Scientist: The target is a DUF2969 domain-containing protein from Apilactobacillus: MSKGKKNIEVTLDTQNVNGEEREVLFVGKQEVGFIRQMDEEKFEAVFDEDNVFKAKSLDEGIELLISQYNLHKG

The starting antibody Fv, numbered sequentially along each chain, is: VH: EVQLVESGGGLVQPGGSLRLSCAASGFILIVYSMNWVRQAPGKGLEWVGEILNMLNGFTTHYAESVKGRFTISRDDSKNSLYLQMNSLKTEDTAVYYCARDLFKVKIPSGHIVFPGPWGQGTTVTVSS VL: DIVMTQTPLSLSVTPGQPASISCKSSQSLLDSSGITRLNWVLQKPGQSPQRLIYEASNRASGVPDRFSGSGSGTDFTLKISRVEAEDVGVYYCMQDLSLTTFGQGTKLEIK

Folding the sequences together gives this model.
Amino acid sequence: MSKGKKNIEVTLDTQNVNGEEREVLFVGKQEVGFIRQMDEEKFEAVFDEDNVFKAKSLDEGIELLISQYNLHKG
Amino acid sequence: EVQLVESGGGLVQPGGSLRLSCAASGFILIVYSMNWVRQAPGKGLEWVGEILNMLNGFTTHYAESVKGRFTISRDDSKNSLYLQMNSLKTEDTAVYYCARDLFKVKIPSGHIVFPGPWGQGTTVTVSS
Amino acid sequence: DIVMTQTPLSLSVTPGQPASISCKSSQSLLDSSGITRLNWVLQKPGQSPQRLIYEASNRASGVPDRFSGSGSGTDFTLKISRVEAEDVGVYYCMQDLSLTTFGQGTKLEIK
Repeated sequence: MSKGKKNIEVTLDTQNVNGEEREVLFVGKQEVGFIRQMDEEKFEAVFDEDNVFKAKSLDEGIELLISQYNLHKG
Repeated sequence: EVQLVESGGGLVQPGGSLRLSCAASGFILIVYSMNWVRQAPGKGLEWVGEILNMLNGFTTHYAESVKGRFTISRDDSKNSLYLQMNSLKTEDTAVYYCARDLFKVKIPSGHIVFPGPWGQGTTVTVSS
Repeated sequence: DIVMTQTPLSLSVTPGQPASISCKSSQSLLDSSGITRLNWVLQKPGQSPQRLIYEASNRASGVPDRFSGSGSGTDFTLKISRVEAEDVGVYYCMQDLSLTTFGQGTKLEIK
């Protein structure tokens, strides 16, 4: 059976951690990191303690986390 | 802001080789699967091939008409996609587009959808 | 390969009137996750293609709501409720279930 594309699901779930609202990104069942809004157009994408990125939107934050996951996969 | 710019097209003789480039800006290429699509003069769209993202192992697939002659590659450090075309035939004459695959992220209320833009194309003419 | 067959191949429509384009696939486009892998693409004169509809019925961002997609399995339809002058171009159905293939295209003209 040949498939042109995989069905790996990427999910974003809103969680409240110690009073902080964050958007947690999953690839399948694996937690990848989270995004939090700092200001109207300031977001922070947190992959881990050493890989924290500034973003201008939720969409950019999602892209950054997935790119980090892709670079660290395997 | 999100752009795909193809380059490297030109006139080449049958049996020759040509390498097309697709430069991505405004987005991170490694996140997306990418496609090459061509359109011969006055004809419809024809899919050439794809290269999947890292989540899907960077696997490549090709249309039967180009399999064994064309190779798709990506250089994510340069945010660029390539199409190496060997053993060119007159039937390969076309405008070549690169296109970003559509990508979805599930949320409780539905999906966030990252659209699949197309570049403006680069023209390849295979003629003696 | 999955063969995509469009009808009609050419369509001439008075502005403000509806239009309908049919697409049939040689096999079901339903994937293992329950998603129908049928897309509609428009190429306006002198422009690059653009996606109108994905997953049979979802409008891409910025696509007017006069465009709607429907169908399942092997039979699909694109409808334009009120054709406007900027809708001229060639419409393609496209499957991405297995090794992407396009229909032959339907040229829409204003009469």

Colleague: All structures and binding outcomes here are computed predictions, not measurements.

Scientist: The first mutant combines H:Leu55Tyr, H:Asn56Leu and L:Asp96Ser, where H: and L: mark the heavy and light chains and target residues have no prefix. In CDR-H2, H:Leu55 rests against Tyr69 and Asn70 and makes a backbone hydrogen bond to Lys73, while H:Asn56 contacts Lys6. L:Asp96 in CDR-L3 grazes Lys5. What happens to binding?

Colleague: Predicted binding drops sharply. The mutant cannot be placed reliably on the target, so contacts cannot identify the cause. The start remains the template, our best design so far.

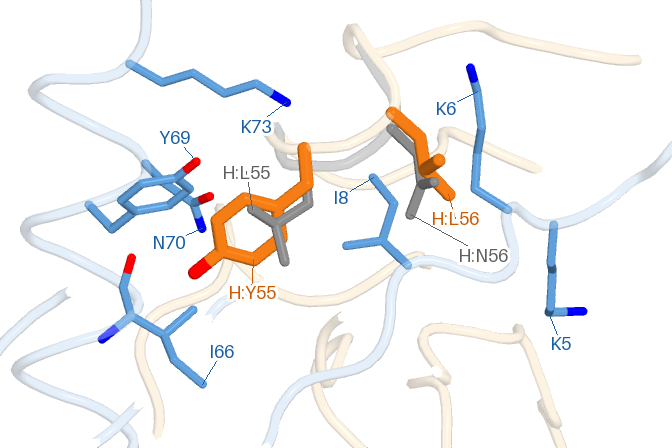
H:Leu55Tyr and H:Asn56Leu are overlaid on the template's pose near Lys6, Tyr69 and Asn70, with old side chains gray, new ones orange and target residues blue. Here and below, any dashes link polar atoms that lie close in one sampled model; the text counts only contacts that most of the models share.

Scientist: L:Thr100 in CDR-L3 only brushes Lys5. Would L:Thr100Glu be preferred over the template?

Colleague: No, neither is predicted to bind better. The glutamate forms a salt bridge with Lys5, but the cost of stripping water from both charges may cancel the gain. We keep threonine.

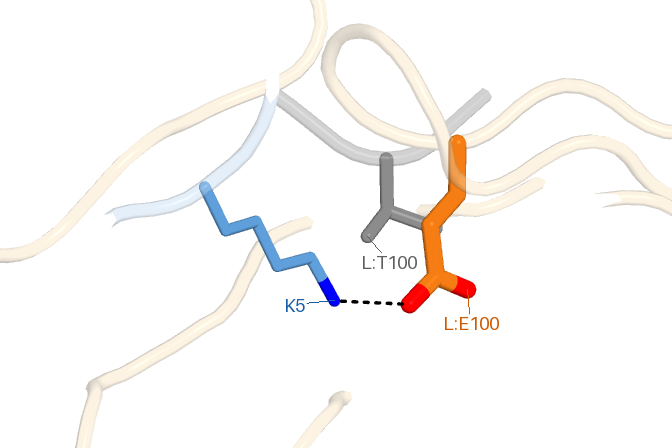
L:Thr100Glu is shown with Lys5.

Scientist: H:Val31 in CDR-H1 sits against the helical residues Glu63, Ile66 and Ser67. H:Glu50 in CDR-H2 forms a salt bridge with Lys5, and H:Ile112 in CDR-H3 skims Leu12, Leu58, Asp59 and Ile62. Is binding preserved with H:Val31Ile, H:Glu50Ser and H:Ile112Phe?

Colleague: No, predicted binding is greatly reduced, and no dependable pose emerges. Crowding by the larger side chains or loss of the salt bridge could contribute, but this mutant cannot separate them.

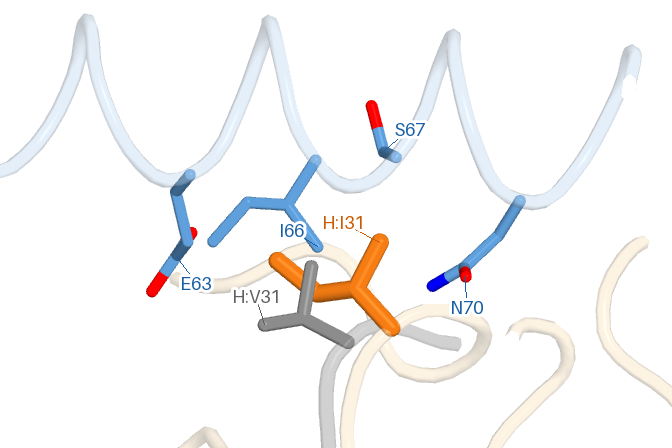
H:Val31Ile is overlaid on the template's pose near Glu63, Ile66 and Ser67.

Scientist: H:Val105 in CDR-H3 lies along the strand residues Val10, Thr11 and Leu12. L:Arg37 in CDR-L1 grazes Lys5 and Asn7, and L:Thr100 grazes Lys5. What happens with H:Val105Ile, L:Arg37Asn and L:Thr100Arg?

Colleague: Modelled binding decreases. H:Ile105 trades Leu12 for Ile62, L:Asn37 touches and hydrogen-bonds to Lys5, and L:Arg100 finds no lasting contact. The shifted strand packing or the new positive charge near Lys5 might be responsible.

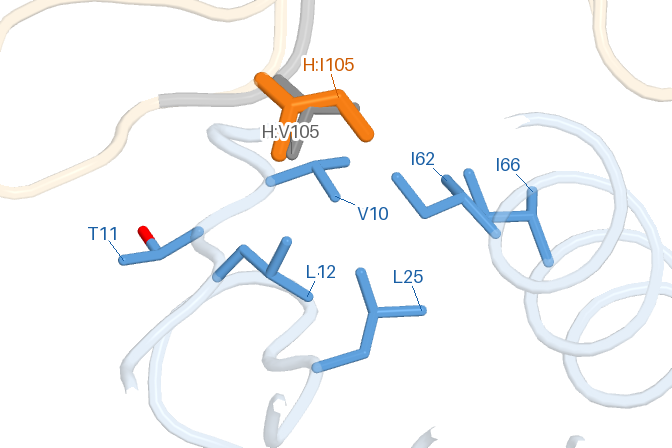
H:Val105Ile is shown with Val10, Thr11, Leu12 and Ile62.

Scientist: H:Ile107 in CDR-H3 leans on Leu12. Would H:Ile107Phe engage the target better?

Colleague: No, the template is predicted to bind better. The ring still meets Leu12, but neighboring H:Lys106 loses its contact with Thr11. The extra bulk may nudge the loop out of its fit along the strand.

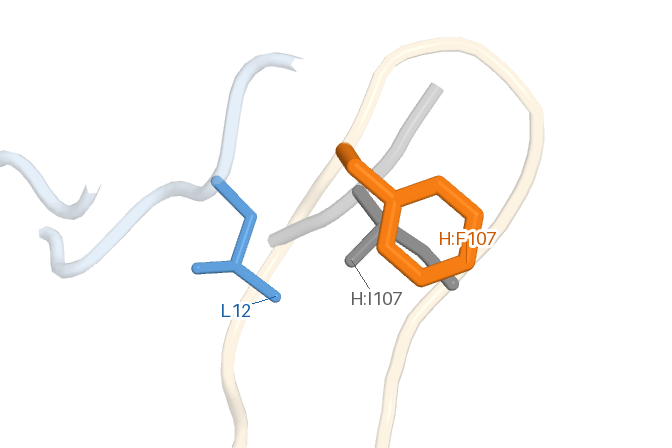
H:Ile107Phe is shown with Leu12.

Scientist: Back to H:Leu55, beside Tyr69, Asn70 and Lys73. Is binding preserved with H:Leu55Tyr alone?

Colleague: No, computed binding falls steeply, again without a reliable pose. This substitution is therefore enough to produce a loss like the first mutant's. The larger, rigid ring probably cannot fit where leucine meets the helix.

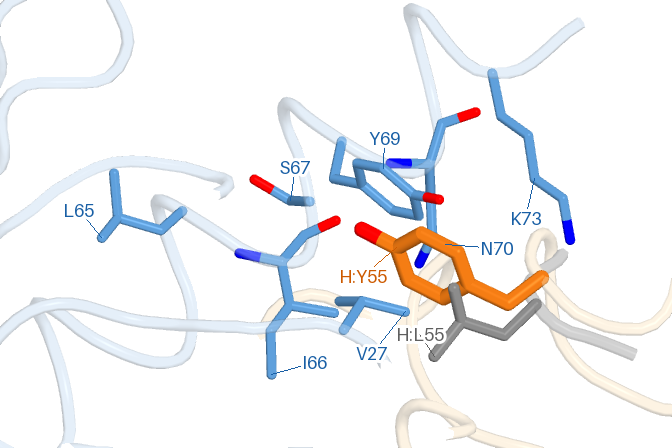
H:Leu55Tyr is overlaid on the template's pose near Val27, Tyr69, Asn70 and Lys73.

Scientist: H:Phe103 in CDR-H3 touches both Val10 on the strand and Ile66 on the helix. What does H:Phe103Tyr do to binding?

Colleague: It decreases in the prediction. Tyrosine keeps Ile66 but loses Val10, and H:Asn56 loses Lys6. A hydroxyl is probably unwelcome between two nonpolar side chains that cannot hydrogen-bond to it.

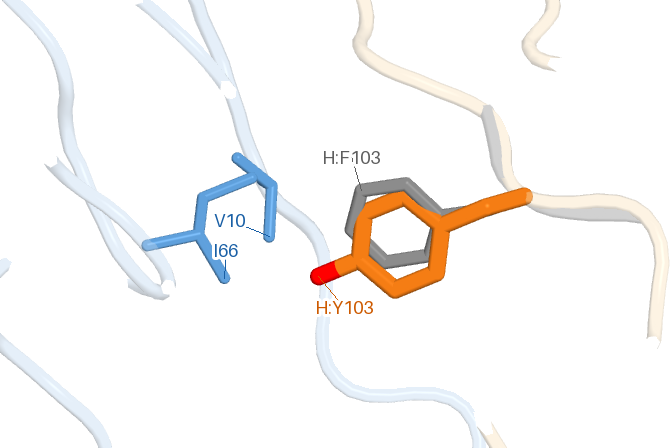
H:Phe103Tyr is shown with Val10 and Ile66.

Scientist: H:Ile28 in CDR-H1 covers Glu63, Leu64 and Ser67, with a backbone hydrogen bond to Glu63. H:Leu55 meets Tyr69, Asn70 and Lys73, and H:Phe114 in CDR-H3 meets Asp59 and Ile62. Would a mutant with H:Ile28Phe, H:Leu55Arg and H:Phe114Tyr be preferred?

Colleague: No, the template is expected to bind far better. H:Phe28 loses Ser67 and H:Tyr114 loses Ile62. H:Arg55 keeps Tyr69 but exchanges Asn70 and Lys73 for Ile8 and Val27, and H:Asn56 loses Lys6. Poorer helix packing and a charge among nonpolar residues are plausible causes, though neither is isolated.

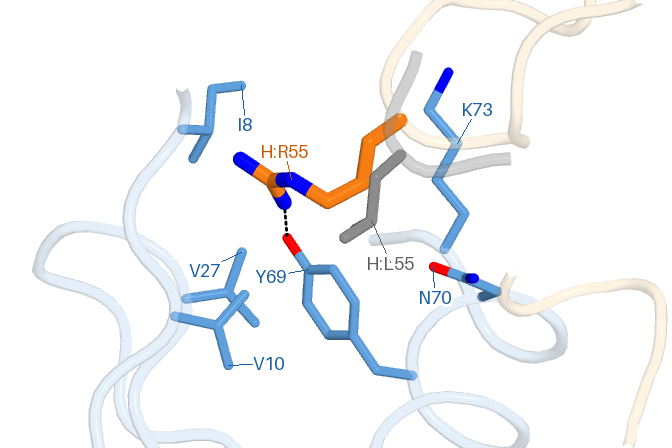
H:Leu55Arg is shown with Ile8, Val27 and Tyr69.

Scientist: H:Ile28Ala trims the side chain that covers Glu63, Leu64 and Ser67. Is binding preserved?

Colleague: No, it is predicted to weaken. The backbone hydrogen bond to Glu63 survives, but the packing disappears, suggesting that isoleucine's cover over the helix matters in itself.

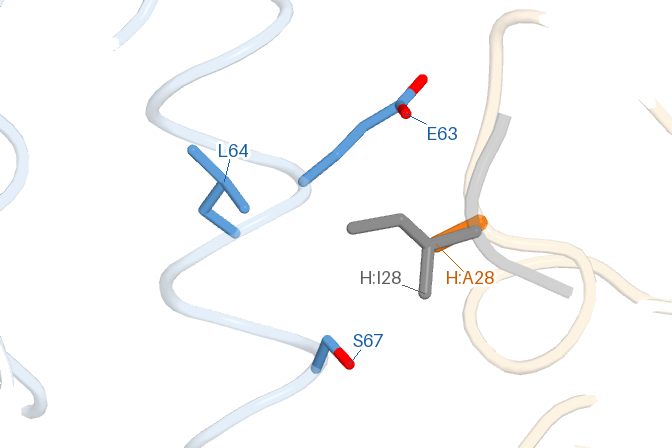
H:Ile28Ala is shown with Glu63, Leu64 and Ser67.

Scientist: In CDR-H3, H:Arg100 brushes Glu63 and H:Asp101 brushes Lys5, while L:Asp31 in CDR-L1 just reaches Asn7. What happens if we introduce H:Arg100Lys, H:Asp101Gly and L:Asp31Glu?

Colleague: Predicted binding decreases, so the start is still the template. Neither new heavy-chain residue holds a contact, and L:Glu31 only grazes Asn7. H:Leu55 gains Val27 while H:Asn56 loses Lys6. These small shifts don't clearly explain the loss, though glycine might loosen CDR-H3.

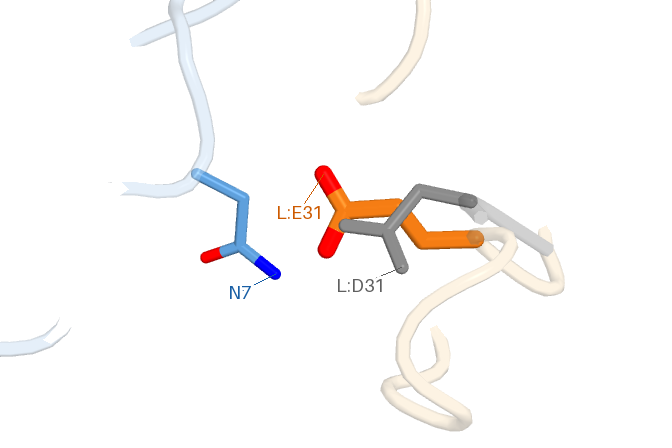
L:Asp31Glu is shown with Asn7.

Scientist: H:Ile30 in CDR-H1 rests on Ser67. Would H:Ile30Asn be preferred over the template?

Colleague: Yes, it is predicted to bind better. Asparagine gives up that packing and hydrogen-bonds to Asn70. An amide likely suits this polar patch of the helix better than a hydrocarbon does. This mutant becomes the template.

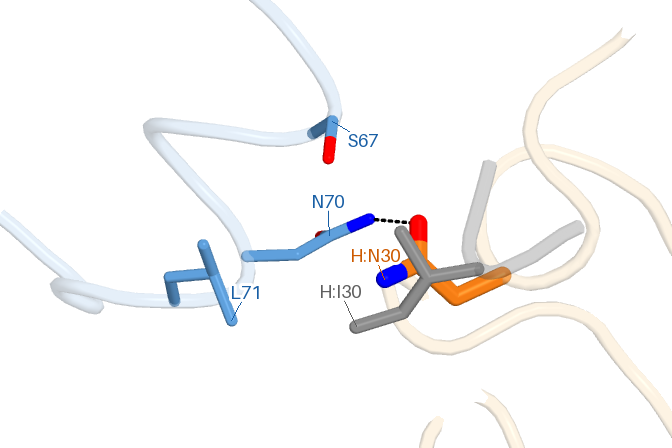
H:Ile30Asn is shown with Ser67, Asn70 and Leu71.

Scientist: H:Tyr32 in CDR-H1 lies against Glu63 and hydrogen-bonds to it. In CDR-H3, H:Leu102 has no stable contact, and H:Pro108 skims Leu12 and Asp13. Is binding preserved with H:Tyr32Phe, H:Leu102Ile and H:Pro108Lys?

Colleague: Preserved and improved, according to the prediction. H:Phe32 stays against Glu63 without the hydrogen bond, and the other two hold no contact. H:Asn30 gains a hydrogen bond to Ser67, H:Phe114 gains Glu63, and H:Val31 loses Ser67. The loops may settle better on the helix, but no single substitution can take credit. All three enter the template.

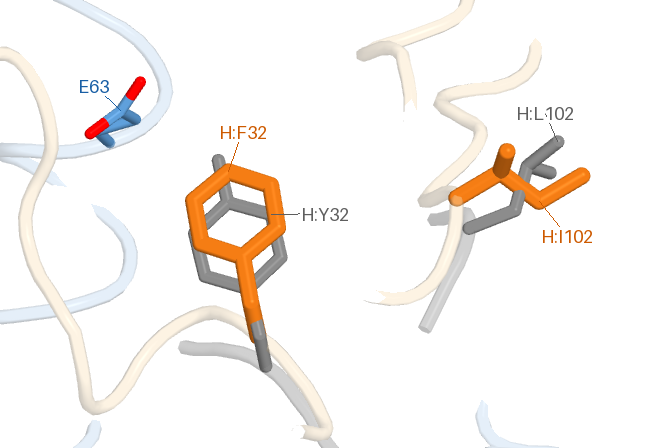
H:Tyr32Phe and H:Leu102Ile are shown with Glu63.

Scientist: In this template, L:Arg37 has no persistent contact with the target. What happens with L:Arg37Tyr?

Colleague: Modelled binding stays about the same. Tyrosine lies against Lys3, and L:Leu97 gains a backbone-to-backbone hydrogen bond with that residue. Holding a possibly mobile chain end may cost as much as it returns. The template keeps arginine.

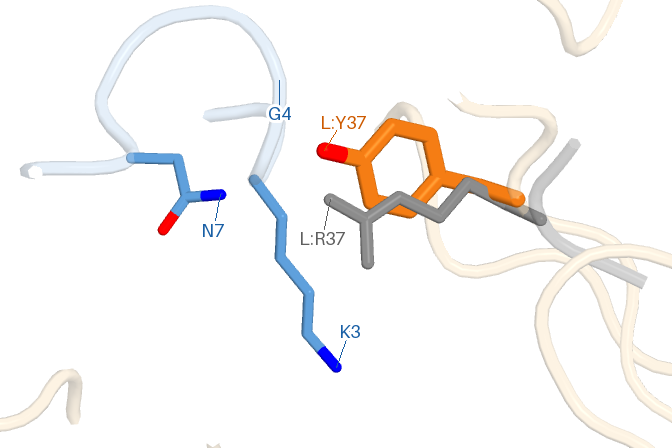
L:Arg37Tyr is shown with Lys3, Gly4 and Asn7.

Scientist: H:Val105 now contacts Val10 and Thr11. Would H:Val105Trp be preferred?

Colleague: No, the template is predicted to bind far better, and the mutant has no trustworthy pose. Space between strand and helix is probably limited, which would also fit the milder loss in the mutant containing H:Val105Ile.

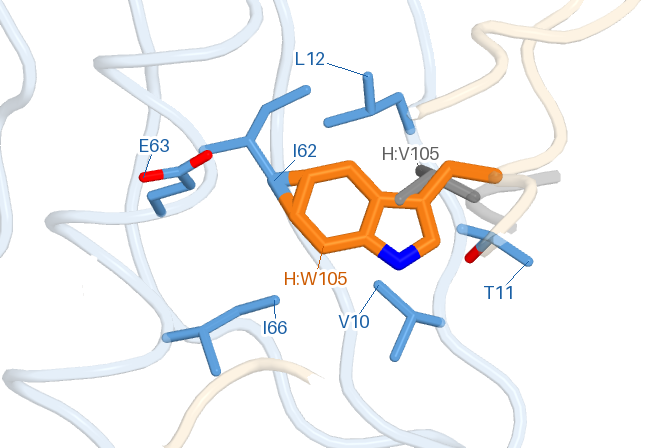
H:Val105Trp is overlaid on the template's pose near Val10, Thr11, Leu12 and Ile62.

Scientist: H:Met54 in CDR-H2 leans on Asn70. Is binding preserved with H:Met54Gly?

Colleague: Yes, and predicted to improve. Glycine makes a backbone hydrogen bond to Lys73, H:Asn30 adds one to Asn70, and both H:Asn30 and H:Val31 gain packing against Ser67. Removing the side chain may let the two loops sit closer to the helix. The substitution is kept.

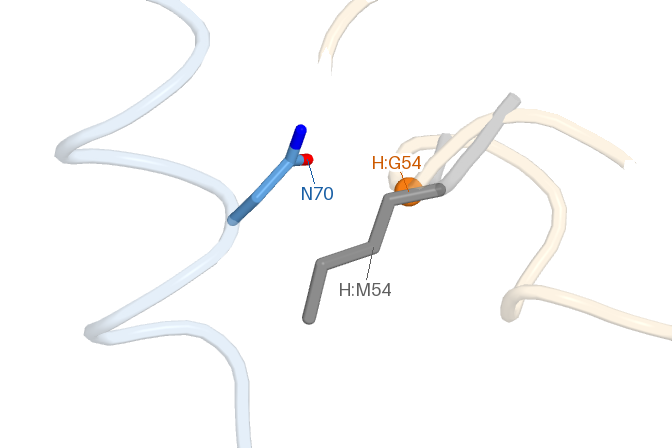
H:Met54Gly is shown with Asn70.

Scientist: Which design is best overall?

Colleague: The one carrying H:Ile30Asn, H:Tyr32Phe, H:Met54Gly, H:Leu102Ile and H:Pro108Lys. It is predicted to bind far better than the start, with a confidently modelled interface.

Its sequence is: VH: EVQLVESGGGLVQPGGSLRLSCAASGFILNVFSMNWVRQAPGKGLEWVGEILNGLNGFTTHYAESVKGRFTISRDDSKNSLYLQMNSLKTEDTAVYYCARDIFKVKIKSGHIVFPGPWGQGTTVTVSS VL: DIVMTQTPLSLSVTPGQPASISCKSSQSLLDSSGITRLNWVLQKPGQSPQRLIYEASNRASGVPDRFSGSGSGTDFTLKISRVEAEDVGVYYCMQDLSLTTFGQGTKLEIK

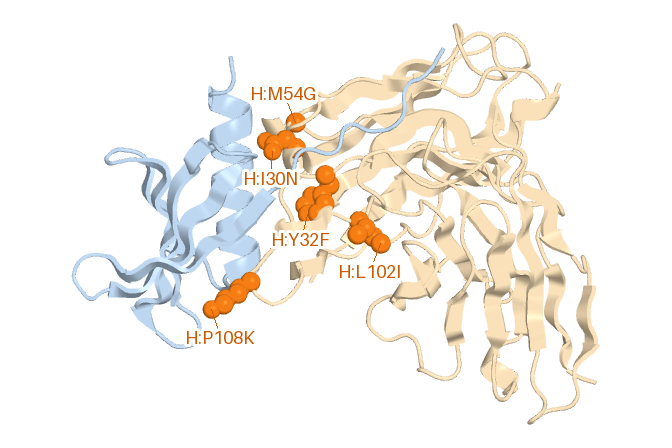
The final complex shows the target in pale blue and the binder in pale orange, with side chains that differ from the start as orange spheres.

Scientist: So what does this target want from a binder?

Colleague: The predictions favor a mostly heavy-chain grip on the helix and strand. Along the strand, H:Lys106 pairs its backbone with Val10 and Leu12 and forms a salt bridge with Glu9, though no mutant tests it. Around it, closely fitting nonpolar side chains are favored: H:Phe103, H:Val105 and H:Ile107.

On the helix, they favor aliphatic packing from H:Ile28 and H:Leu55, a small polar H:Asn30 facing Ser67 and Asn70, and the room left by H:Gly54. H:Val31, H:Phe32 and H:Phe114 complete that surface, although their positions are varied only in combinations.

Extra light-chain contacts with Lys3 or Lys5 bring no clear predicted gain. The predictions argue against trimming H:Ile28 to alanine, adding a hydroxyl to H:Phe103, or putting aromatic rings in place of H:Ile107 and especially H:Leu55 or H:Val105.